# Editing a minibinder against a DUF4276 family protein

The site on this DUF4276 family protein, from a Verrucomicrobiota bacterium, poses a problem of mixed chemistry. Small and nonpolar residues lie beside charges of both signs, so a binder must fit closely against a shallow surface while accommodating long, charged side chains.

Target sequence: MSLFVECKPDETLAFALGVPRNDIEHANDIGRVCKQLSKRENTIGMVDEDPGSAKPPYFNSFKEQSREHGIRVLLDSQKNNRMIVLSPRLEEWLVQTTKSAGLRMTEHGFNGENGSRLHAEINHRLGSLQRLVEGLLAAQSPRLLRLKLLLTKR

Starting binder, 94 residues: DEDDEDDEGLSEEEKAEKRARLNGRLVRKAMARIARLLPRGARQGSRSLFEVAAGGPNRDSPRHLRKLERLFARLDPSDAAFLRAMLRRIRARQ

A model of the two together, with the target as the first chain:
Amino acid sequence: MSLFVECKPDETLAFALGVPRNDIEHANDIGRVCKQLSKRENTIGMVDEDPGSAKPPYFNSFKEQSREHGIRVLLDSQKNNRMIVLSPRLEEWLVQTTKSAGLRMTEHGFNGENGSRLHAEINHRLGSLQRLVEGLLAAQSPRLLRLKLLLTKR
Amino acid sequence: DEDDEDDEGLSEEEKAEKRARLNGRLVRKAMARIARLLPRGARQGSRSLFEVAAGGPNRDSPRHLRKLERLFARLDPSDAAFLRAMLRRIRARQ
Repeated sequence: MSLFVECKPDETLAFALGVPRNDIEHANDIGRVCKQLSKRENTIGMVDEDPGSAKPPYFNSFKEQSREHGIRVLLDSQKNNRMIVLSPRLEEWLVQTTKSAGLRMTEHGFNGENGSRLHAEINHRLGSLQRLVEGLLAAQSPRLLRLKLLLTKR
Repeated sequence: DEDDEDDEGLSEEEKAEKRARLNGRLVRKAMARIARLLPRGARQGSRSLFEVAAGGPNRDSPRHLRKLERLFARLDPSDAAFLRAMLRRIRARQ
């Protein structure tokens, strides 16, 4: 069963949470995630919310089922597809999640917690991202555990 | 102190967030101990072994368990005991 993600940091996050690497498909952007899901049934995508950005047409087929821990869960009931939306975006979601768990990103290999720098930094520090996820799991972050449940249990 | 009255009047979400902050402090203490005990080149891998052991999806795999035991075997008994105690406390809250 495939999980479609936008980019390498999303893939690293899913893998660190226990999603088998063979189940992770790299789609590059929300348009391509939506294109893949529109052709499929019983499939999961993970994207950033990116408030203010235009959404692909298929995104309109989803209805919000839940919103907690900075994660929106959307369902296309006709195809039984789900979209997991990280709010407001992956980088800020990680900052908020790390802070709420009493951990520091700088202790996991990052230079700081500045949003725009973090976006560039994450793409070049995937090992640090994996270690951060390991730390958040060690802390049993409820925000991270919610994401793990959504991605690994059906 | 925080443990004395920790769950009175808290929602389940607030309880879970409080438990995560407590566990985060234990993780940070363990990572600080590892940083003092091991040379710079071994710190990152050893921290990762500890964090995986505490809550990672592969923590019970034979390969991971062997690596973790090798880490503990490298340490003085009191340091290994400290890290094992931290793991027990963190896992007890799961």

Every structure and outcome here is inferred by computation, and none is measured.

The binder's first helix lies along target L103, E107, A138 and A139, while its second meets target R131, E134 and G135. Each round edits the binder, starting from the best design so far.

## Round 1: F50L

With F50L, the binder is predicted to hold the target less firmly. F50, in helix 2, has no consistent target contact, and the smaller leucine only grazes target R131, E134 and G135. Meanwhile, binder Q44 and S48 lose their hydrogen bonds to target R131 and E134, possibly without enough new contact to compensate.

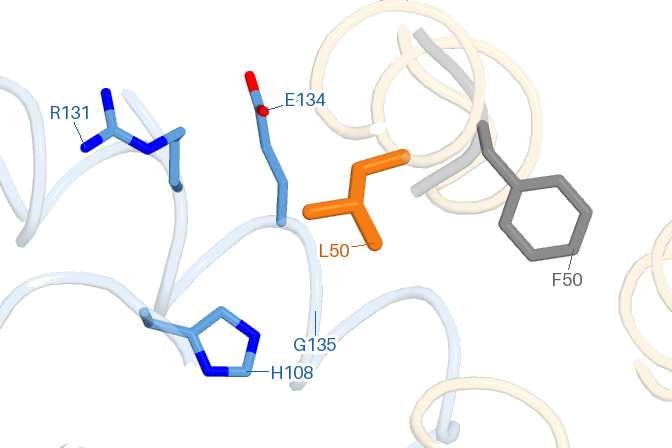
F50L near target H108, R131, E134 and G135, with the old side chain gray, the new one orange and target residues blue. Throughout, dashed lines are the polar contacts of just the one model drawn; the text goes by what most predictions agree on, which may be fewer bonds.

## Round 2: A16L+R19W+E51Y

Against the best design so far, A16L+R19W+E51Y likely loses heavily on binding, and no reliable pose emerges. In helix 1, A16 rests against target P142 and R19 brushes A139. E51, in helix 2, hydrogen-bonds to target H108. Added bulk may crowd these places, but the three effects cannot be separated.

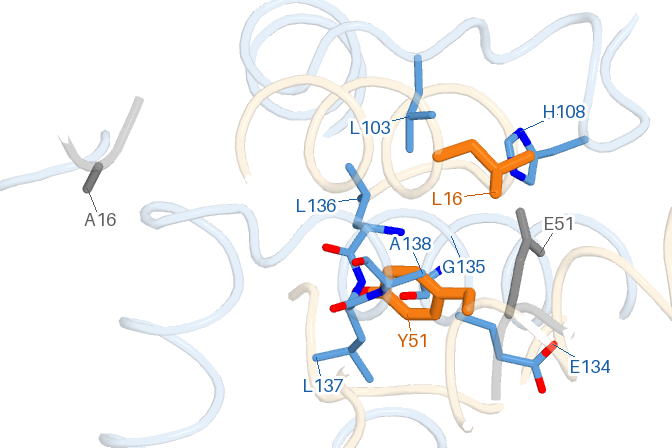
E51Y and A16L on the earlier pose, with target H108, E134, G135 and A138.

## Round 3: S46E

S46E makes predicted binding weaker. Neither serine nor glutamate at this helix 2 position keeps a contact with the target. Binder Q44 and S48 again lose their hydrogen bonds, although S48 now leans against target R131. Any effect of the added charge appears indirect.

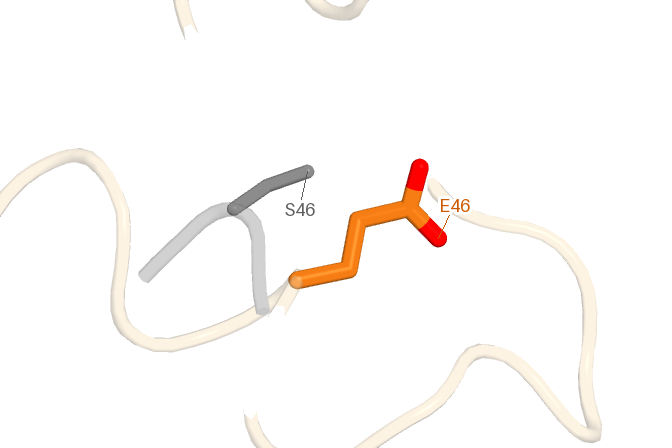
S46E, with no target residue close enough to draw.

## Round 4: N23L+E51R+R59A

Upon N23L+E51R+R59A, the complex is predicted to form more readily. E51 had placed a negative charge beside target E134. Arginine instead forms a salt bridge with it and hydrogen-bonds to the backbone of target R131, despite that residue's positive charge.

In helix 1, L23 keeps asparagine's contact with target A139 and extends it to Q140, while loop position 59 stays off the interface. Binder Q94 gains a hydrogen bond to the backbone of target A138 as A54 eases away from that residue. The charge reversal is a plausible contributor, though no edit is isolated. All three carry forward.

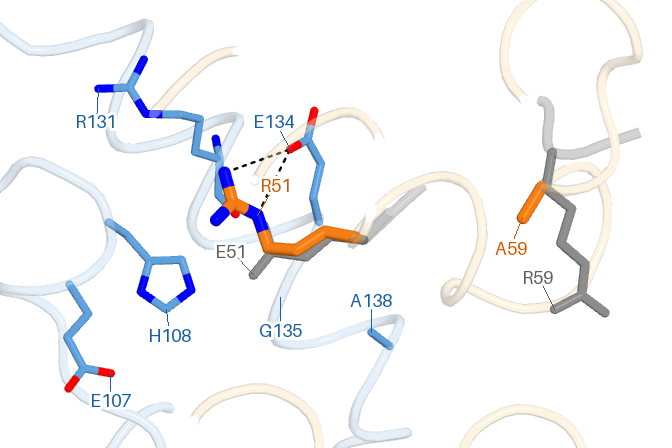
E51R and R59A, with target H108, R131, E134 and G135.

## Round 5: E13Q+E17K+R47K

Here is the call for E13Q+E17K+R47K: predicted binding is sharply down, with the binder's placement uncertain. In helix 1, E13 lies against target H69 and E17 skims P142, while R47 in helix 2 just reaches E107. Removing two acids and adding a lysine makes helix 1 more positive, which may matter more than these sparse contacts.

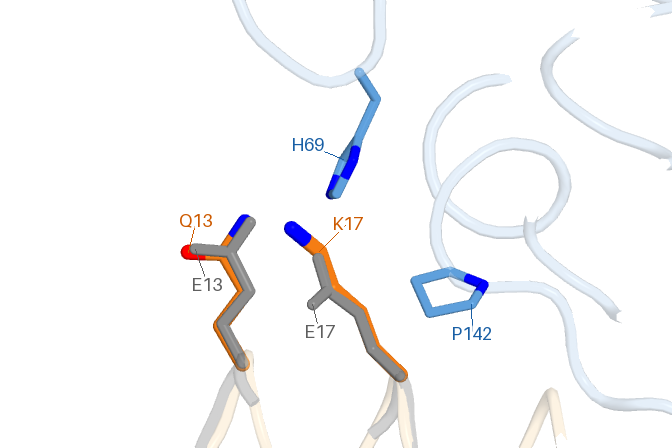
E13Q and E17K on the earlier pose, near target H69 and P142.

## Round 6: R47H+R51E+Q94V

The R47H+R51E+Q94V edits severely compromise predicted affinity, leaving no trustworthy pose. Glutamate at 51 cannot keep the salt bridge to target E134, and valine at the binder's end has no side-chain donor for the backbone of target A138. Histidine also shortens the reach of position 47. Any of these could contribute.

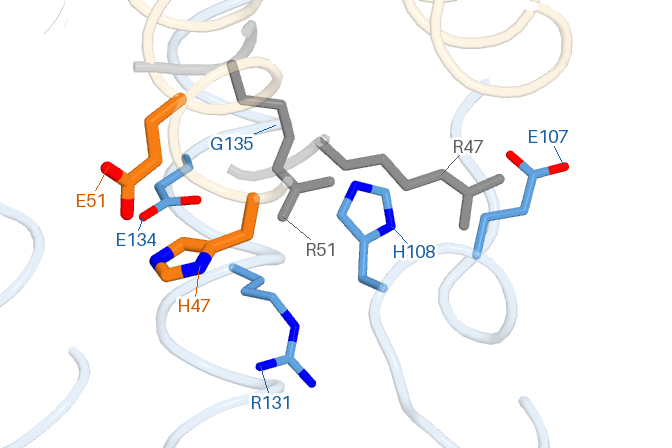
R51E and R47H on the earlier pose, near target E107, H108, R131 and E134.

## Round 7: G55I

With G55I, the modelled binder holds the target far less firmly and has no dependable position. G55 sits in the loop after helix 2, lightly touching target L137 and A138. A branched side chain may not fit there, or the loop may need backbone angles that glycine adopts more easily.

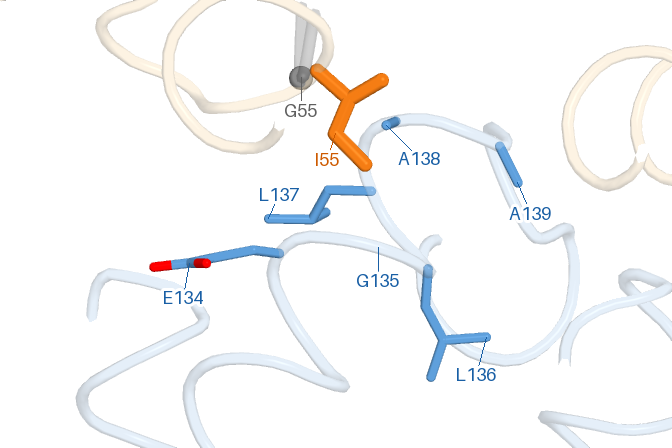
G55I on the earlier pose, beside target L137 and A138.

## Round 8: E17R+R51I+A54V

Against the best design so far, E17R+R51I+A54V likely loses by a wide margin, with no convincing pose. Isoleucine cannot make the polar bonds of R51, valine adds bulk where A54 skims target A138, and arginine reverses a charge near target P142. The responsibility remains unresolved.

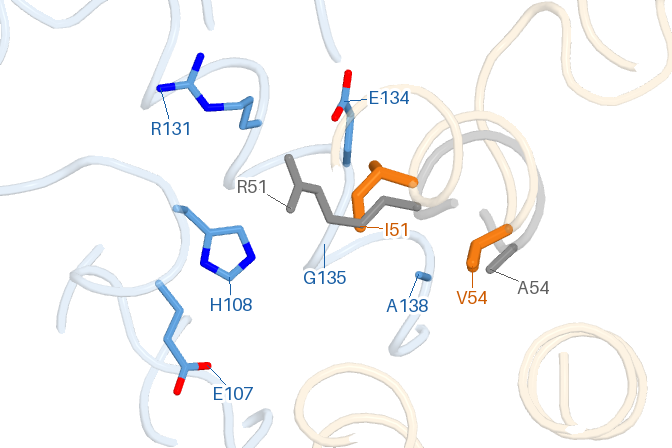
R51I and A54V on the earlier pose, near target R131, E134 and A138.

## Round 9: A20R+R28Y+M31E

A20R+R28Y+M31E makes predicted binding much weaker and the pose unreliable. All three edits fall in helix 1. Tyrosine cannot replace the salt bridge from R28 to target E107, and glutamate at 31 would bring a like charge toward that same acid. Arginine may also be too large where A20 faces target A101 and A139 through P142.

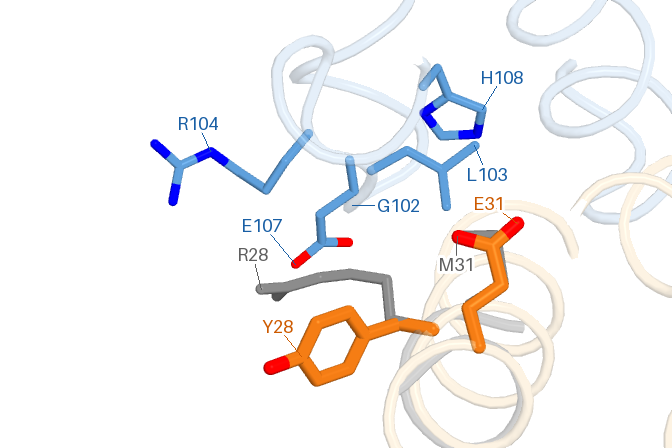
R28Y and M31E on the earlier pose, near target L103, R104, E107 and H108.

## Round 10: R21I+G24S+R28M

Upon R21I+G24S+R28M, the complex is expected to form far less readily, and its arrangement is uncertain. Methionine could preserve the contact of R28 with target L103, but not its salt bridge. Serine adds a side chain where G24 passes target A101 through L103, and isoleucine removes a charge near S100. Lost charges and crowding are both possible explanations.

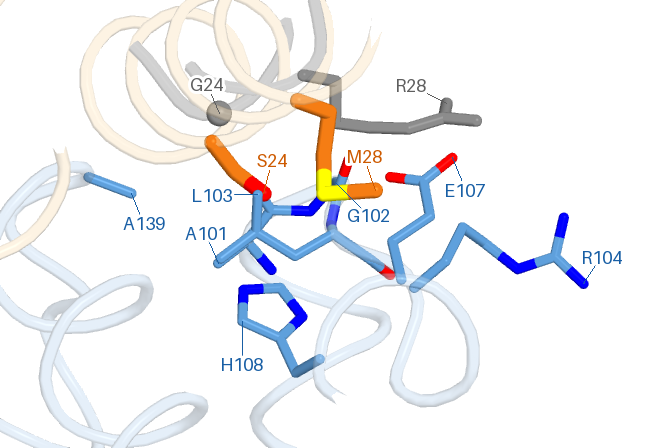
R28M and G24S on the earlier pose, near target A101, G102, L103 and E107.

## Round 11: L38D+F50L+A73S

Here is the call for L38D+F50L+A73S: predicted binding is up. Loop position 38 and helix 3 position 73 stay away from the target. L50, however, now settles against target R131, whose long side chain offers nonpolar surface. Binder M31 gains contact with target H108 and A54 with E134, while R51 retreats to a faint contact with E134.

The Q44 and S48 hydrogen bonds disappear, as in round 1, so losing them need not be costly. F50L evidently depends on context, whether from these companion edits or those of round 4. All three carry forward.

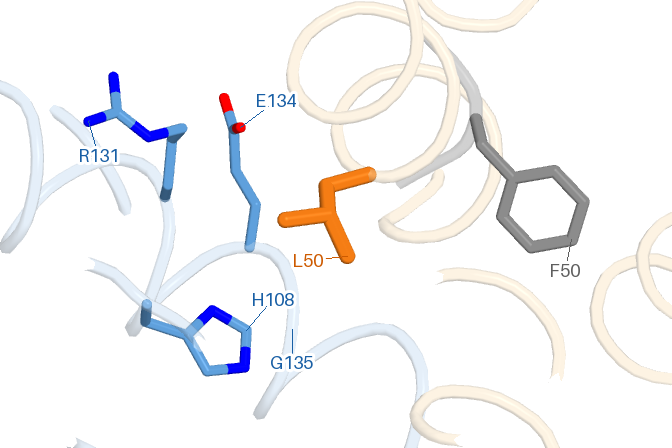
F50L with the two designs superimposed, near target H108, R131, E134 and G135.

## Round 12: A20N

The A20N edit greatly compromises predicted affinity, and the binder cannot be placed with confidence. A20 lightly touches target A101 and A139 through P142. Asparagine is larger and needs hydrogen-bond partners, so this spot probably has little room for it. Crowding would also fit the A20R result in round 9.

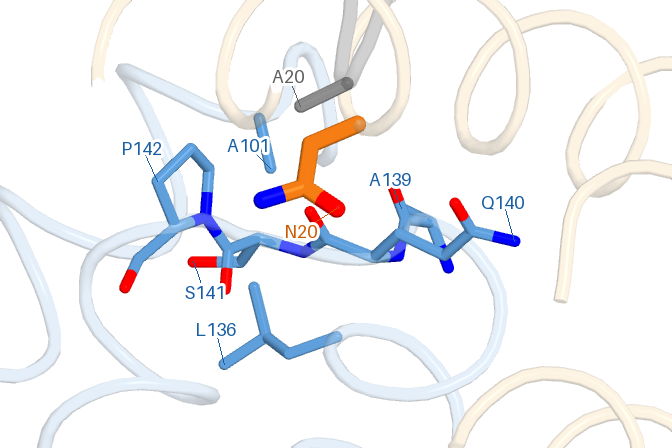
A20N on the earlier pose, among target A101, A139, Q140, S141 and P142.

## Round 13: R28T+M31L+A54G

With R28T+M31L+A54G, the binder is predicted to grip the target less firmly. T28 loses the salt bridge to target E107 and only brushes L103. L31 scarcely reaches target H108, and G54 lacks the methyl group that lay against E134 and L137. Contact thins at all three positions, so the cost may be shared.

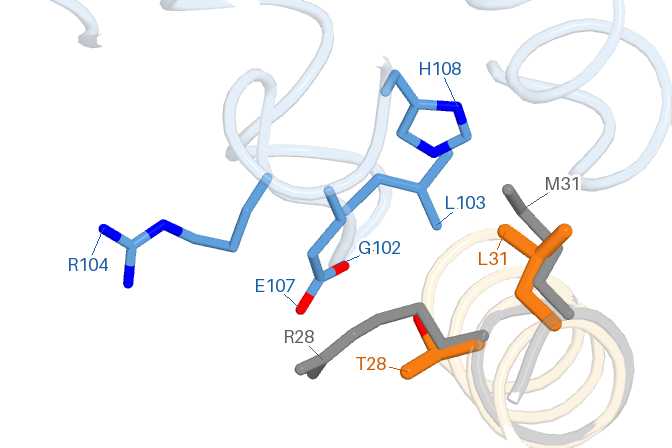
R28T and M31L near target L103, R104, E107 and H108.

## Round 14: E13A+V27E+A54R

Against the best design so far, E13A+V27E+A54R likely loses badly, with no credible pose. V27, in helix 1, fits against nonpolar target L103 and A138, where burying glutamate should be costly. Alanine also shortens the side chain touching target H69, and arginine may overfill the space at 54.

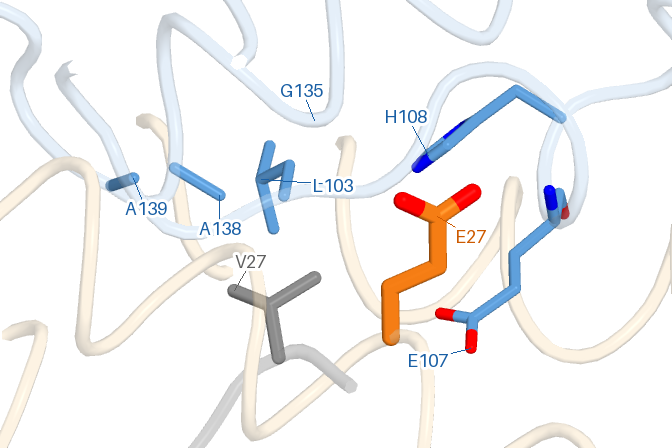
V27E on the earlier pose, near target L103, E107 and A138.

## Round 15: L50F+R51E+S73A

L50F+R51E+S73A makes predicted binding much weaker and leaves the pose in doubt. These edits restore three starting residues, replacing the leucine against target R131 and returning an acid near E134. Position 73 has no contact to lose. R51 only grazes E134 by now, so the contacts do not fully explain so large a drop.

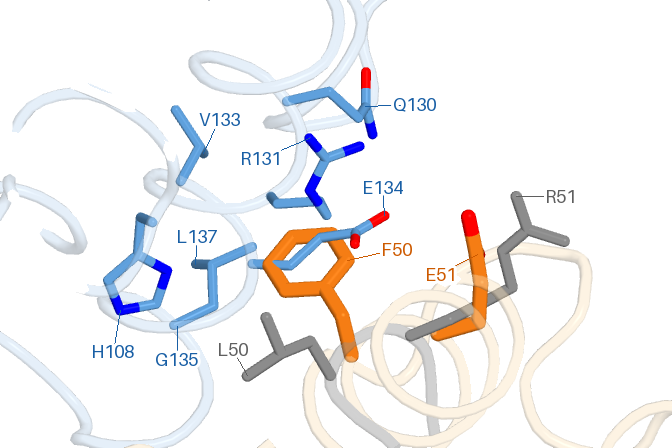
L50F and R51E on the earlier pose, near target H108, R131 and E134.

## Round 16: R21K

Upon R21K, the complex is predicted to form less readily. Arginine only skims target S100 through G102, whereas lysine hydrogen-bonds to the backbone of K99 and S100. Elsewhere, binder L50 shifts from target R131 to G135, R28 and A54 lose contacts, and binder R43 approaches the like-charged R131. The local gain seems to be outweighed by a poorer overall fit.

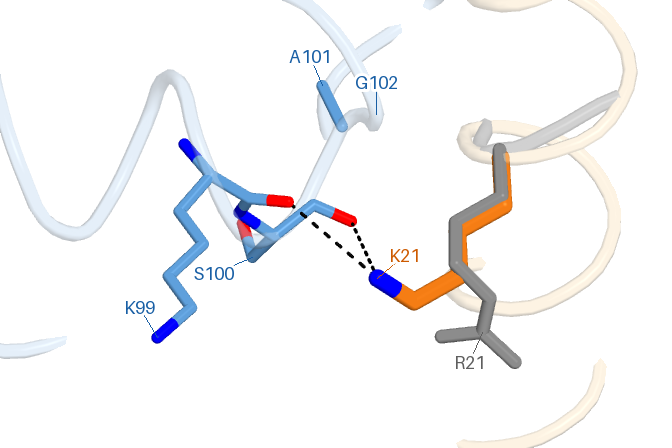
R21K beside target K99, S100, A101 and G102.

## Round 17: L50V+A54V+Q94V

Here is the call for L50V+A54V+Q94V: predicted binding is far down, and no pose is convincing. Valine shortens the reach of 50 toward target R131, enlarges 54 against E134 and L137, and replaces a glutamine that only brushes L137 and Q140. Its branching near the backbone may also unsettle helix 2.

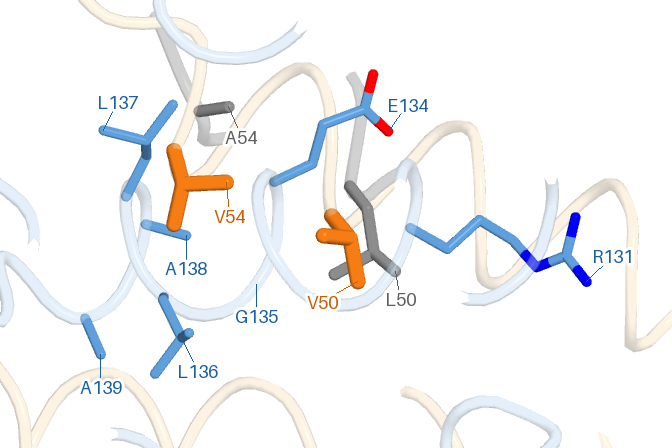
L50V and A54V on the earlier pose, near target R131, E134 and L137.

## Round 18: K29D

The K29D edit boosts predicted affinity for the target. Neither residue at this helix 1 position makes a lasting target contact. Elsewhere, the backbone of binder I90 gains a hydrogen bond to target Q140, and binder R47 approaches the like-charged R131. The charge reversal may act indirectly, but the contacts do not establish how. K29D is kept.

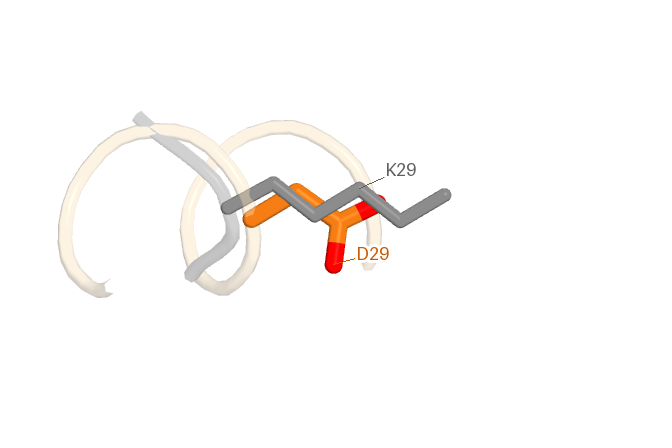
K29D, with no target residue within drawing range.

## N23L+K29D+L38D+F50L+E51R+R59A+A73S

The best design overall combines the edits of rounds 4, 11 and 18. It is predicted to bind far better than the starting design, with a confidently modelled interface.

Final binder: DEDDEDDEGLSEEEKAEKRARLLGRLVRDAMARIARLDPRGARQGSRSLLRVAAGGPNADSPRHLRKLERLFSRLDPSDAAFLRAMLRRIRARQ

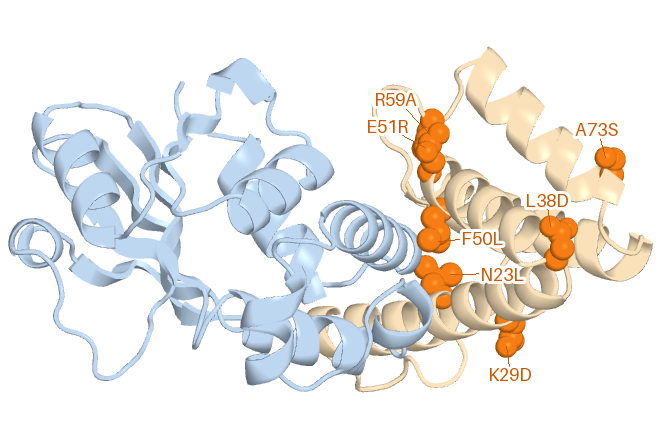
The final complex, with the target pale blue, the binder pale orange and side chains that differ from the start as orange spheres.

## What the target wants from a binder

The predictions favor nonpolar side chains along helix 1: L23 against target A139 and Q140, V27 against L103 and A138, and M31 against H108. R28 supplies both contact with target L103 and a salt bridge to E107, while E13 meets H69. Every variant replacing R28 fares worse, though each includes other edits.

On helix 2, they favor leucine at 50 in the final context, lying with R47 against target R131, and alanine at 54 against E134 and L137. Arginine appears preferable to an acid at 51, although its salt bridge does not persist. In helix 4, I90 adds contact with target A138 and a backbone hydrogen bond to Q140.

Single edits argue for keeping binder A20 and G55 small, retaining R21, avoiding glutamate at 46 and choosing aspartate over lysine at 29. Combined edits suggest, less firmly, avoiding acids at 27 and 31 and larger residues at 24 and 54. Overall, the predictions favor a close fit across both helices over any one added hydrogen bond.